Designing a minibinder for a DUF222 domain-containing protein

The target is a DUF222 domain-containing protein from Micrococcales.

Target sequence: MIAIDSVDTLQDLLSDTETDDRRLVLGYLEAKHQLARAFEVFAAEKYADASKLAEVKGLLENAMRETFTTVPTKYLRVKGFGKPHEAILAYLVQRVRLDVSADELRMLTGDAVHTERRTRDLRDLGFRLEAREESGQQVYVLHDEIPNIVSGAALLVARNVRSDKSLTPEQRDALLLGAGLASSAADME

Starting binder sequence: MTEDEKFEELQSTFDKMLDIVLKNFPTSKKFEENVAEYYDLKAQGASQDELLSIMLKAVYNMPN

Here is the predicted structure of the unmutated complex.
């Protein structure tokens, strides 16, 4: 583990009275970086059977095909989910009904910028993933490891049809109506 | 290495870095709260999952 060497180097720099501030700062930043990477690698490996997202995608696509027999197969797909979603879901599944901070998820994925978006994306699959603020920090709770497949399948098919710019509004509405999906009334929970 | 052996190595490295940071760098209130919770959970014999959670938060909040 590279982090061991980086932390030992930092310790050596601190013990050397001739170390200047620049070397110390660079040594510290390298040690912090390698330690963060070590946590990411460990977590990815510990939750490597992140096949949960692949399983859910399969269940959703099967439900789409069984339910929406009049909809072209190009719309019966789960799209836009990658490695960050896999890592977050695998982590949350091990912590069902427990509070998980945004800070944890940021460390897990190596970048804070899209954590809220990725948790919203997981919710769109039908997961009961709550977001709330606690003491000035964002907290997430996965209430059930099993998503609502029927709800997620319907939502994603409707989204795929609505996002197809090659369809006229009339074609889009006809597909949605024929599939038993509401034409684009605002999503009011 | 087994998962437990990897965790022990990771935790040992984290503990070394934690000691270095606390002794040599200015720290935030948020980081100090993470550290206090970490020591409390460690003393209670908390699970690997609980310890991992608090260690991730602490690393995120280390000085920039």

Every structure here, and every gain, loss or tie in binding, is computed rather than measured.

1. Problem: Is predicted binding gained or reduced with Phe25 to Tyr in the binder? Solution: Neither; it is about unchanged. Either ring at this loop position rests against the target's Tyr28, and the added hydroxyl finds no partner there. The starting design remains the reference, the best design so far.

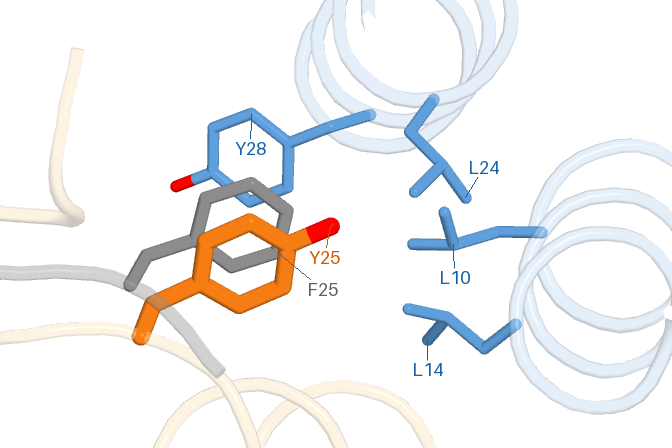
Phe25 to Tyr, with the old side chain gray, the new one orange, and target residues Leu10, Leu14, Leu24 and Tyr28 blue. In every panel, a dashed line is a polar contact in that particular model; a bond that most other predictions lack is treated as absent in the text.

2. Problem: Is the Glu9 to Asn mutant predicted to bind more strongly? Solution: No, it appears comparable. Glu9, in helix 1, lies against the target's Met1 and Ile4, while the shorter Asn only grazes Met1. These contacts seem dispensable, and the reference stands.

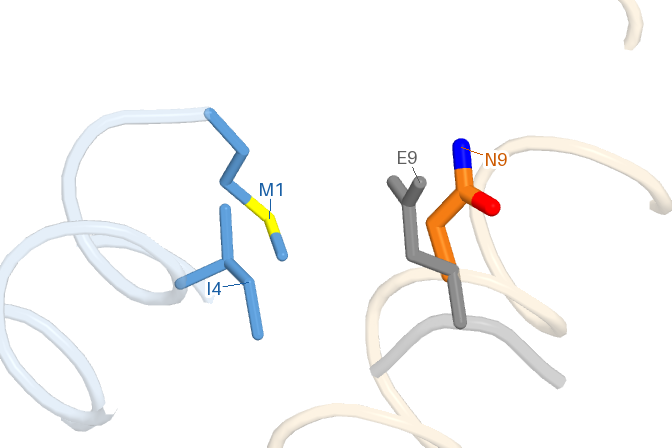
Glu9 to Asn, beside the target's Met1 and Ile4.

3. Problem: Is the Asn24 to Trp mutant expected to keep, gain or lose binding? Solution: It is likely to keep it. Both side chains touch the target's Leu14 from helix 1, and the much larger ring reaches nothing new. Asn24 stays.

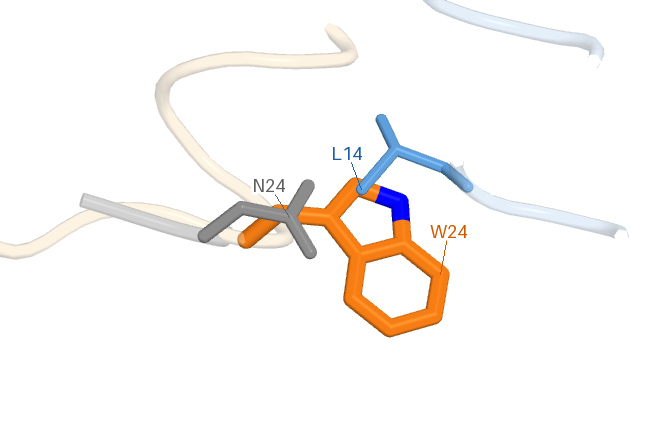
Asn24 to Trp, near the target's Leu14.

4. Problem: Explain what Ile20 to Glu does to predicted binding. Solution: It leaves it about unchanged. Ile20, in helix 1, meets the target's Leu10, Gln11 and Leu14. Glu gives up Leu10 but hydrogen-bonds to Gln11, perhaps an even trade. The reference keeps Ile20.

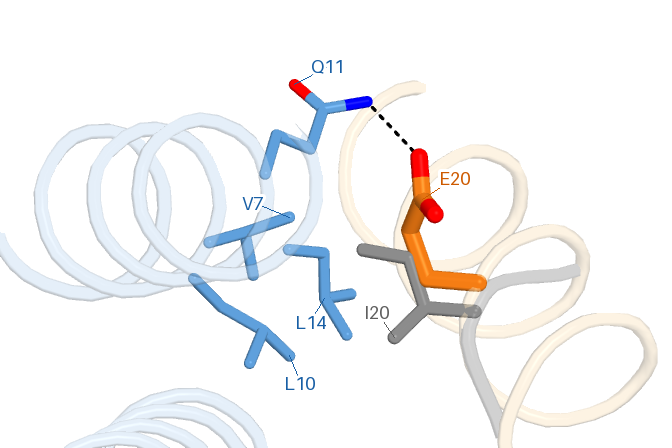
Ile20 to Glu, with the target's Val7, Leu10, Gln11 and Leu14.

5. Problem: Is modelled binding gained or reduced with Phe14 to Tyr? Solution: Neither. Tyr preserves this helix 1 position's aromatic contact with the target's Phe39, and its hydroxyl adds no bond to the target. Phe14 stays.

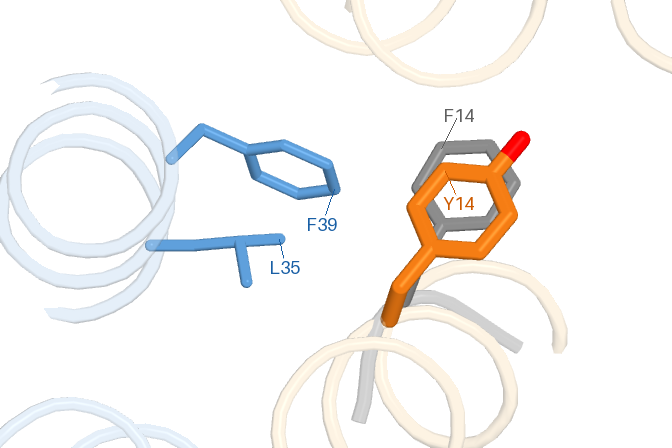
Phe14 to Tyr, alongside the target's Leu35 and Phe39.

6. Problem: Is the Met62 to Leu mutant predicted to bind more strongly? Solution: Yes, it appears to. In the binder's C-terminal loop, both side chains lean on the target's Lys32, and the mutant even loses a backbone hydrogen bond to that residue. The contacts do not explain the gain, though the less flexible Leu may be easier to hold in place. This mutant becomes the reference.

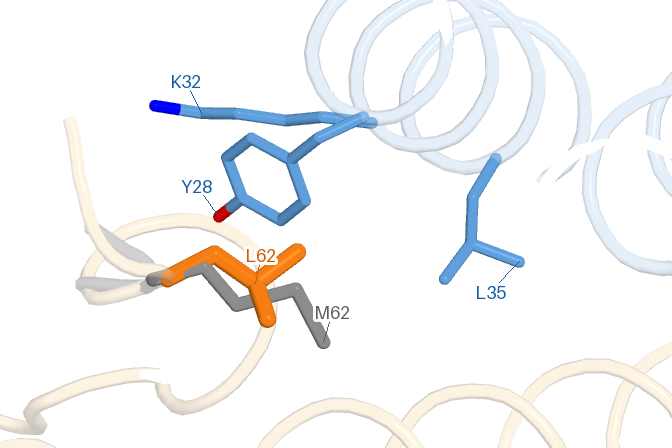
Met62 to Leu, with the target's Tyr28, Lys32 and Leu35.

7. Problem: Should the Asn64 to Gln mutant keep, gain or lose predicted binding? Solution: It is likely to keep it. The binder's last residue loses its hydrogen bond to the target's Lys32 and only brushes Tyr28 and Lys32. A bond at a mobile chain end may be worth little. The reference is unchanged.

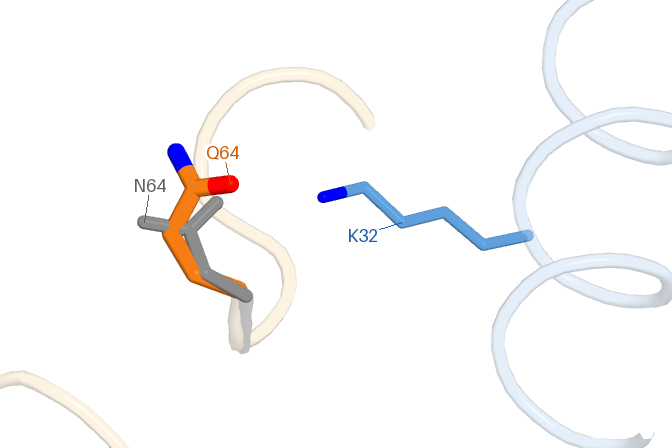
Asn64 to Gln, near the target's Lys32.

8. Problem: Explain what Leu52 to Arg does to predicted binding. Solution: It impairs it. Leu52, in helix 3, nestles against the target's Phe39, Phe42, Lys46 and Tyr47. Arg still meets the aromatic rings and hydrogen-bonds to Tyr47, but brings positive charge close to the target's Lys46 and Arg95. Repulsion probably outweighs the new bond, and Leu52 stays.

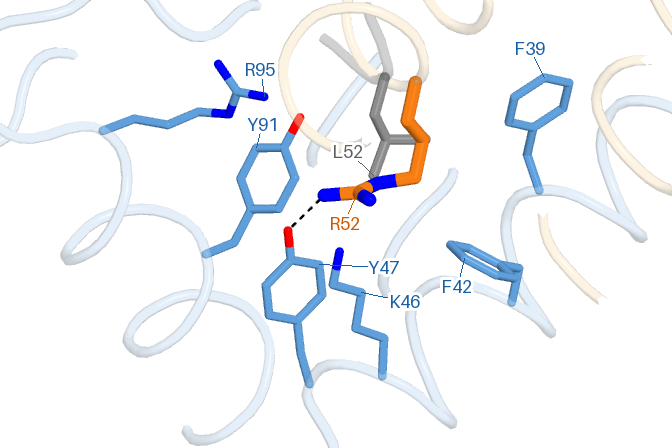
Leu52 to Arg, among the target's Phe39, Phe42, Lys46, Tyr47 and Arg95.

9. Problem: Is computed binding gained or reduced with Leu52 to Lys? Solution: Reduced, and by a large margin. Lys retains its packing with the target's Phe42 but loses Phe39 and Tyr47, and its charge sits near Lys46. The binder's Glu3 also loses its salt bridge to the target's Lys46. Like charge combined with lost packing may explain why Lys fares worse than Arg. The reference again keeps Leu52.

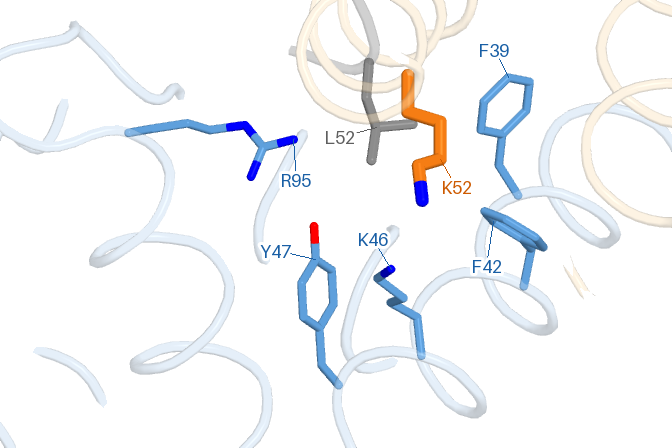
Leu52 to Lys, among the target's Phe39, Phe42, Lys46, Tyr47 and Arg95.

10. Problem: Is the Ser53 to Lys mutant predicted to bind more strongly? Solution: No, it appears to bind more weakly. Ser53, in helix 3, hydrogen-bonds to the target's Glu104. Despite its opposite charge, Lys forms no salt bridge there and only skims Tyr91, Glu104 and Met107. The binder's Asp49, Leu56 and Lys57 each lose a contact too, suggesting that the long chain unsettles its neighbors. Ser53 stays.

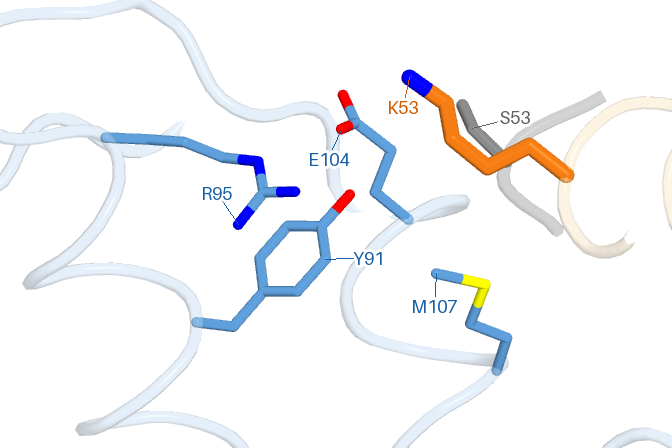
Ser53 to Lys, with the target's Tyr91, Arg95, Glu104 and Met107.

11. Problem: Is the Leu56 to Thr mutant expected to keep, gain or lose binding? Solution: It is likely to lose binding. From helix 3, Leu56 spans the target's Phe39, Tyr91 and Met107. The smaller, more polar Thr reaches only Met107, probably leaving this hydrophobic patch underfilled. The replacement is dropped.

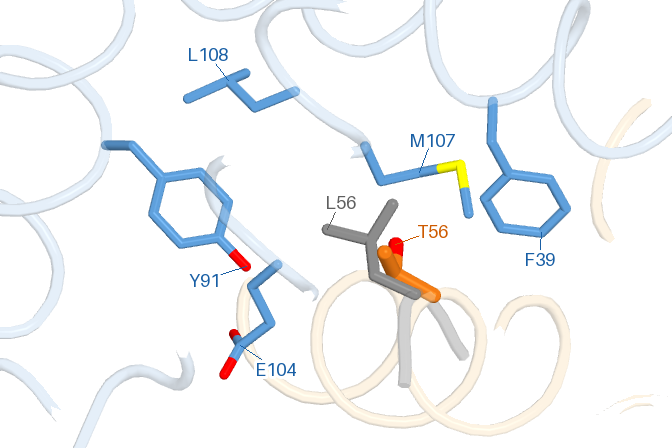
Leu56 to Thr, facing the target's Phe39, Tyr91, Glu104 and Met107.

12. Problem: Explain what Lys30 to Met does to predicted binding. Solution: It leaves it much the same. Lys30, in helix 2, has only a glancing contact with the target's Gln137 in the reference. Met fits more closely, but the binder's Lys16 loses touch with the target's Val7. The reference stands.

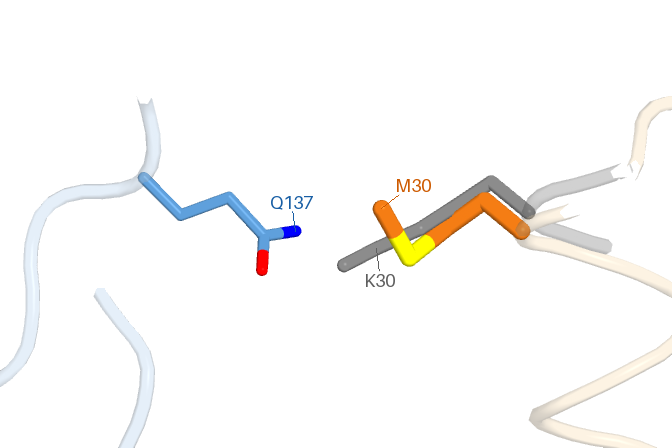
Lys30 to Met, beside the target's Gln137.

13. Problem: Is predicted binding gained or reduced with Glu3 to Asp? Solution: Neither. Glu3, early in helix 1, lies against the target's Phe42 and forms a salt bridge with Lys46. The shorter Asp loses the bridge and hardly reaches Phe42, so this bridge is unlikely by itself to account for the Leu52 to Lys result. Glu3 stays.

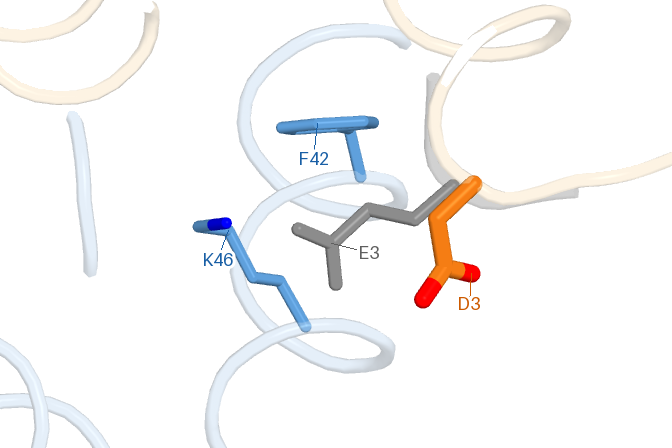
Glu3 to Asp, near the target's Phe42 and Lys46.

14. Problem: Is the Phe25 to Gln mutant predicted to bind more strongly? Solution: No, it appears comparable. Gln gives up most of the loop's contact at this position with the target's Tyr28. Since Tyr is also neutral here, the ring seems optional. The reference keeps Phe25.

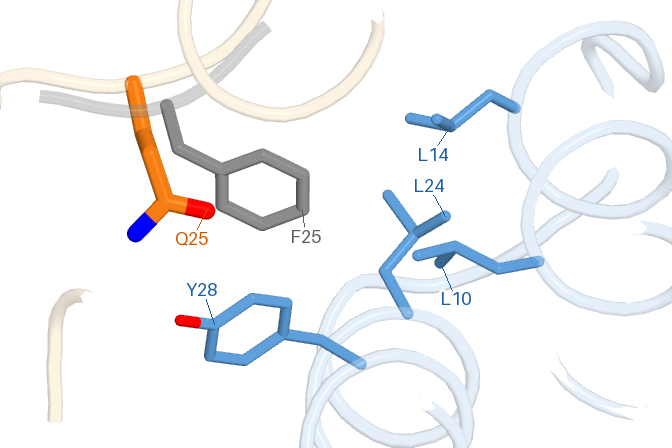
Phe25 to Gln, with the target's Leu10, Leu14, Leu24 and Tyr28.

15. Problem: Will the Lys6 to Arg mutant keep, gain or lose modelled binding? Solution: It is likely to keep it. Both long, positive side chains extend from helix 1 along the target's Phe42 and form a salt bridge with Glu45. They seem interchangeable, and Lys6 stays.

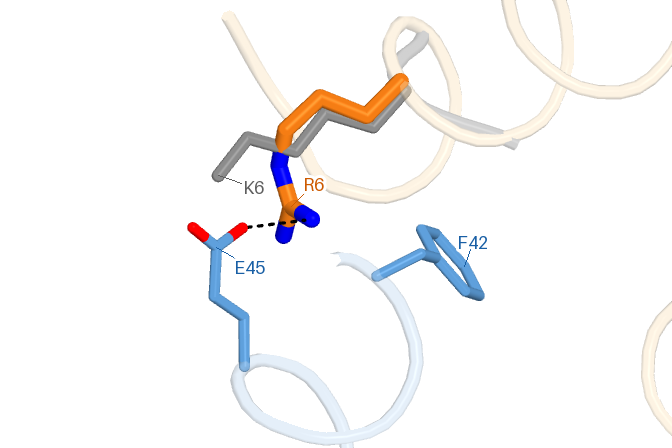
Lys6 to Arg, beside the target's Phe42 and Glu45.

16. Problem: Explain what Val59 to Ile does to predicted binding. Solution: It impairs it. Val59, in helix 3, contacts the target's Ala36, Phe39 and Met107. Ile gains Leu35 but loses Met107. Added bulk on a stiff, beta-branched side chain may fit this site poorly. The reference keeps Val59.

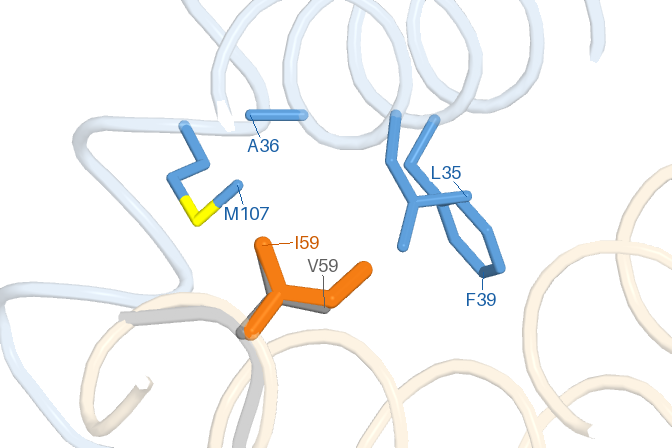
Val59 to Ile, among the target's Leu35, Ala36, Phe39 and Met107.

17. Problem: Is predicted binding gained or reduced with Val59 to Met? Solution: Gained. Met reaches the target's Leu35 while retaining Ala36, Phe39 and Met107. Its unbranched, flexible chain probably spans the site in a way Ile cannot. The binder's Thr13 also gains the target's Leu35, but it does so with Ile too, so that is unlikely to be the cause. This mutant becomes the reference.

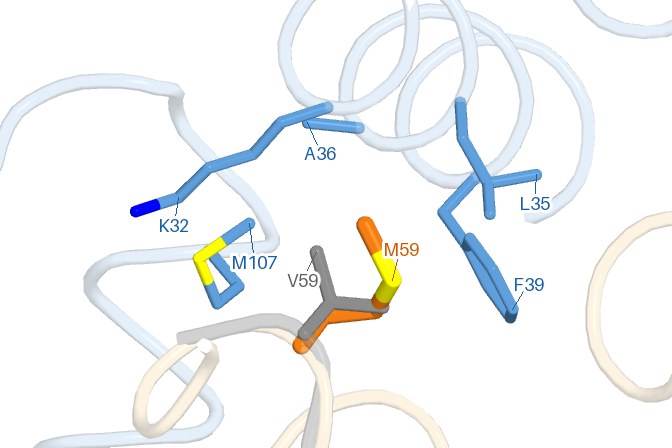
Val59 to Met, among the target's Lys32, Leu35, Ala36, Phe39 and Met107.

The best design overall carries Met62 to Leu and Val59 to Met. It is predicted to bind far better than the starting design, and its interface is modelled with confidence.

Final binder sequence: MTEDEKFEELQSTFDKMLDIVLKNFPTSKKFEENVAEYYDLKAQGASQDELLSIMLKAMYNLPN

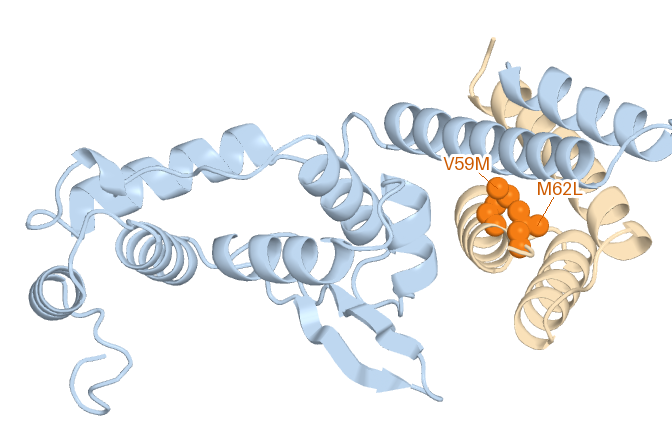
The final complex, with the target pale blue, the binder pale orange and the side chains that differ from the start as orange spheres.

The predictions favor a binder that covers the hydrophobic surface around the target's Phe39. In helix 3, that means Leu52 against the target's Phe39, Phe42 and Tyr47, Leu56 against Phe39, Tyr91 and Met107, and a long, flexible Met59 reaching from Leu35 to Met107. They also favor a small hydrogen-bonding Ser53 facing the target's Glu104, and Leu over Met at binder position 62. The binder's Leu10, Thr13 and Met17 in helix 1 and Asp49 in helix 3 make broad contact as well, but their importance is untested.

Binder positions 3, 6, 9, 14, 20, 24, 25, 30 and 64 tolerate the replacements tried without predicted gain. The changes to avoid, according to the predictions, all lie in helix 3: positive charge at 52 near the target's Lys46, a long Lys at 53, a small polar Thr at 56, and the bulkier branched Ile at 59.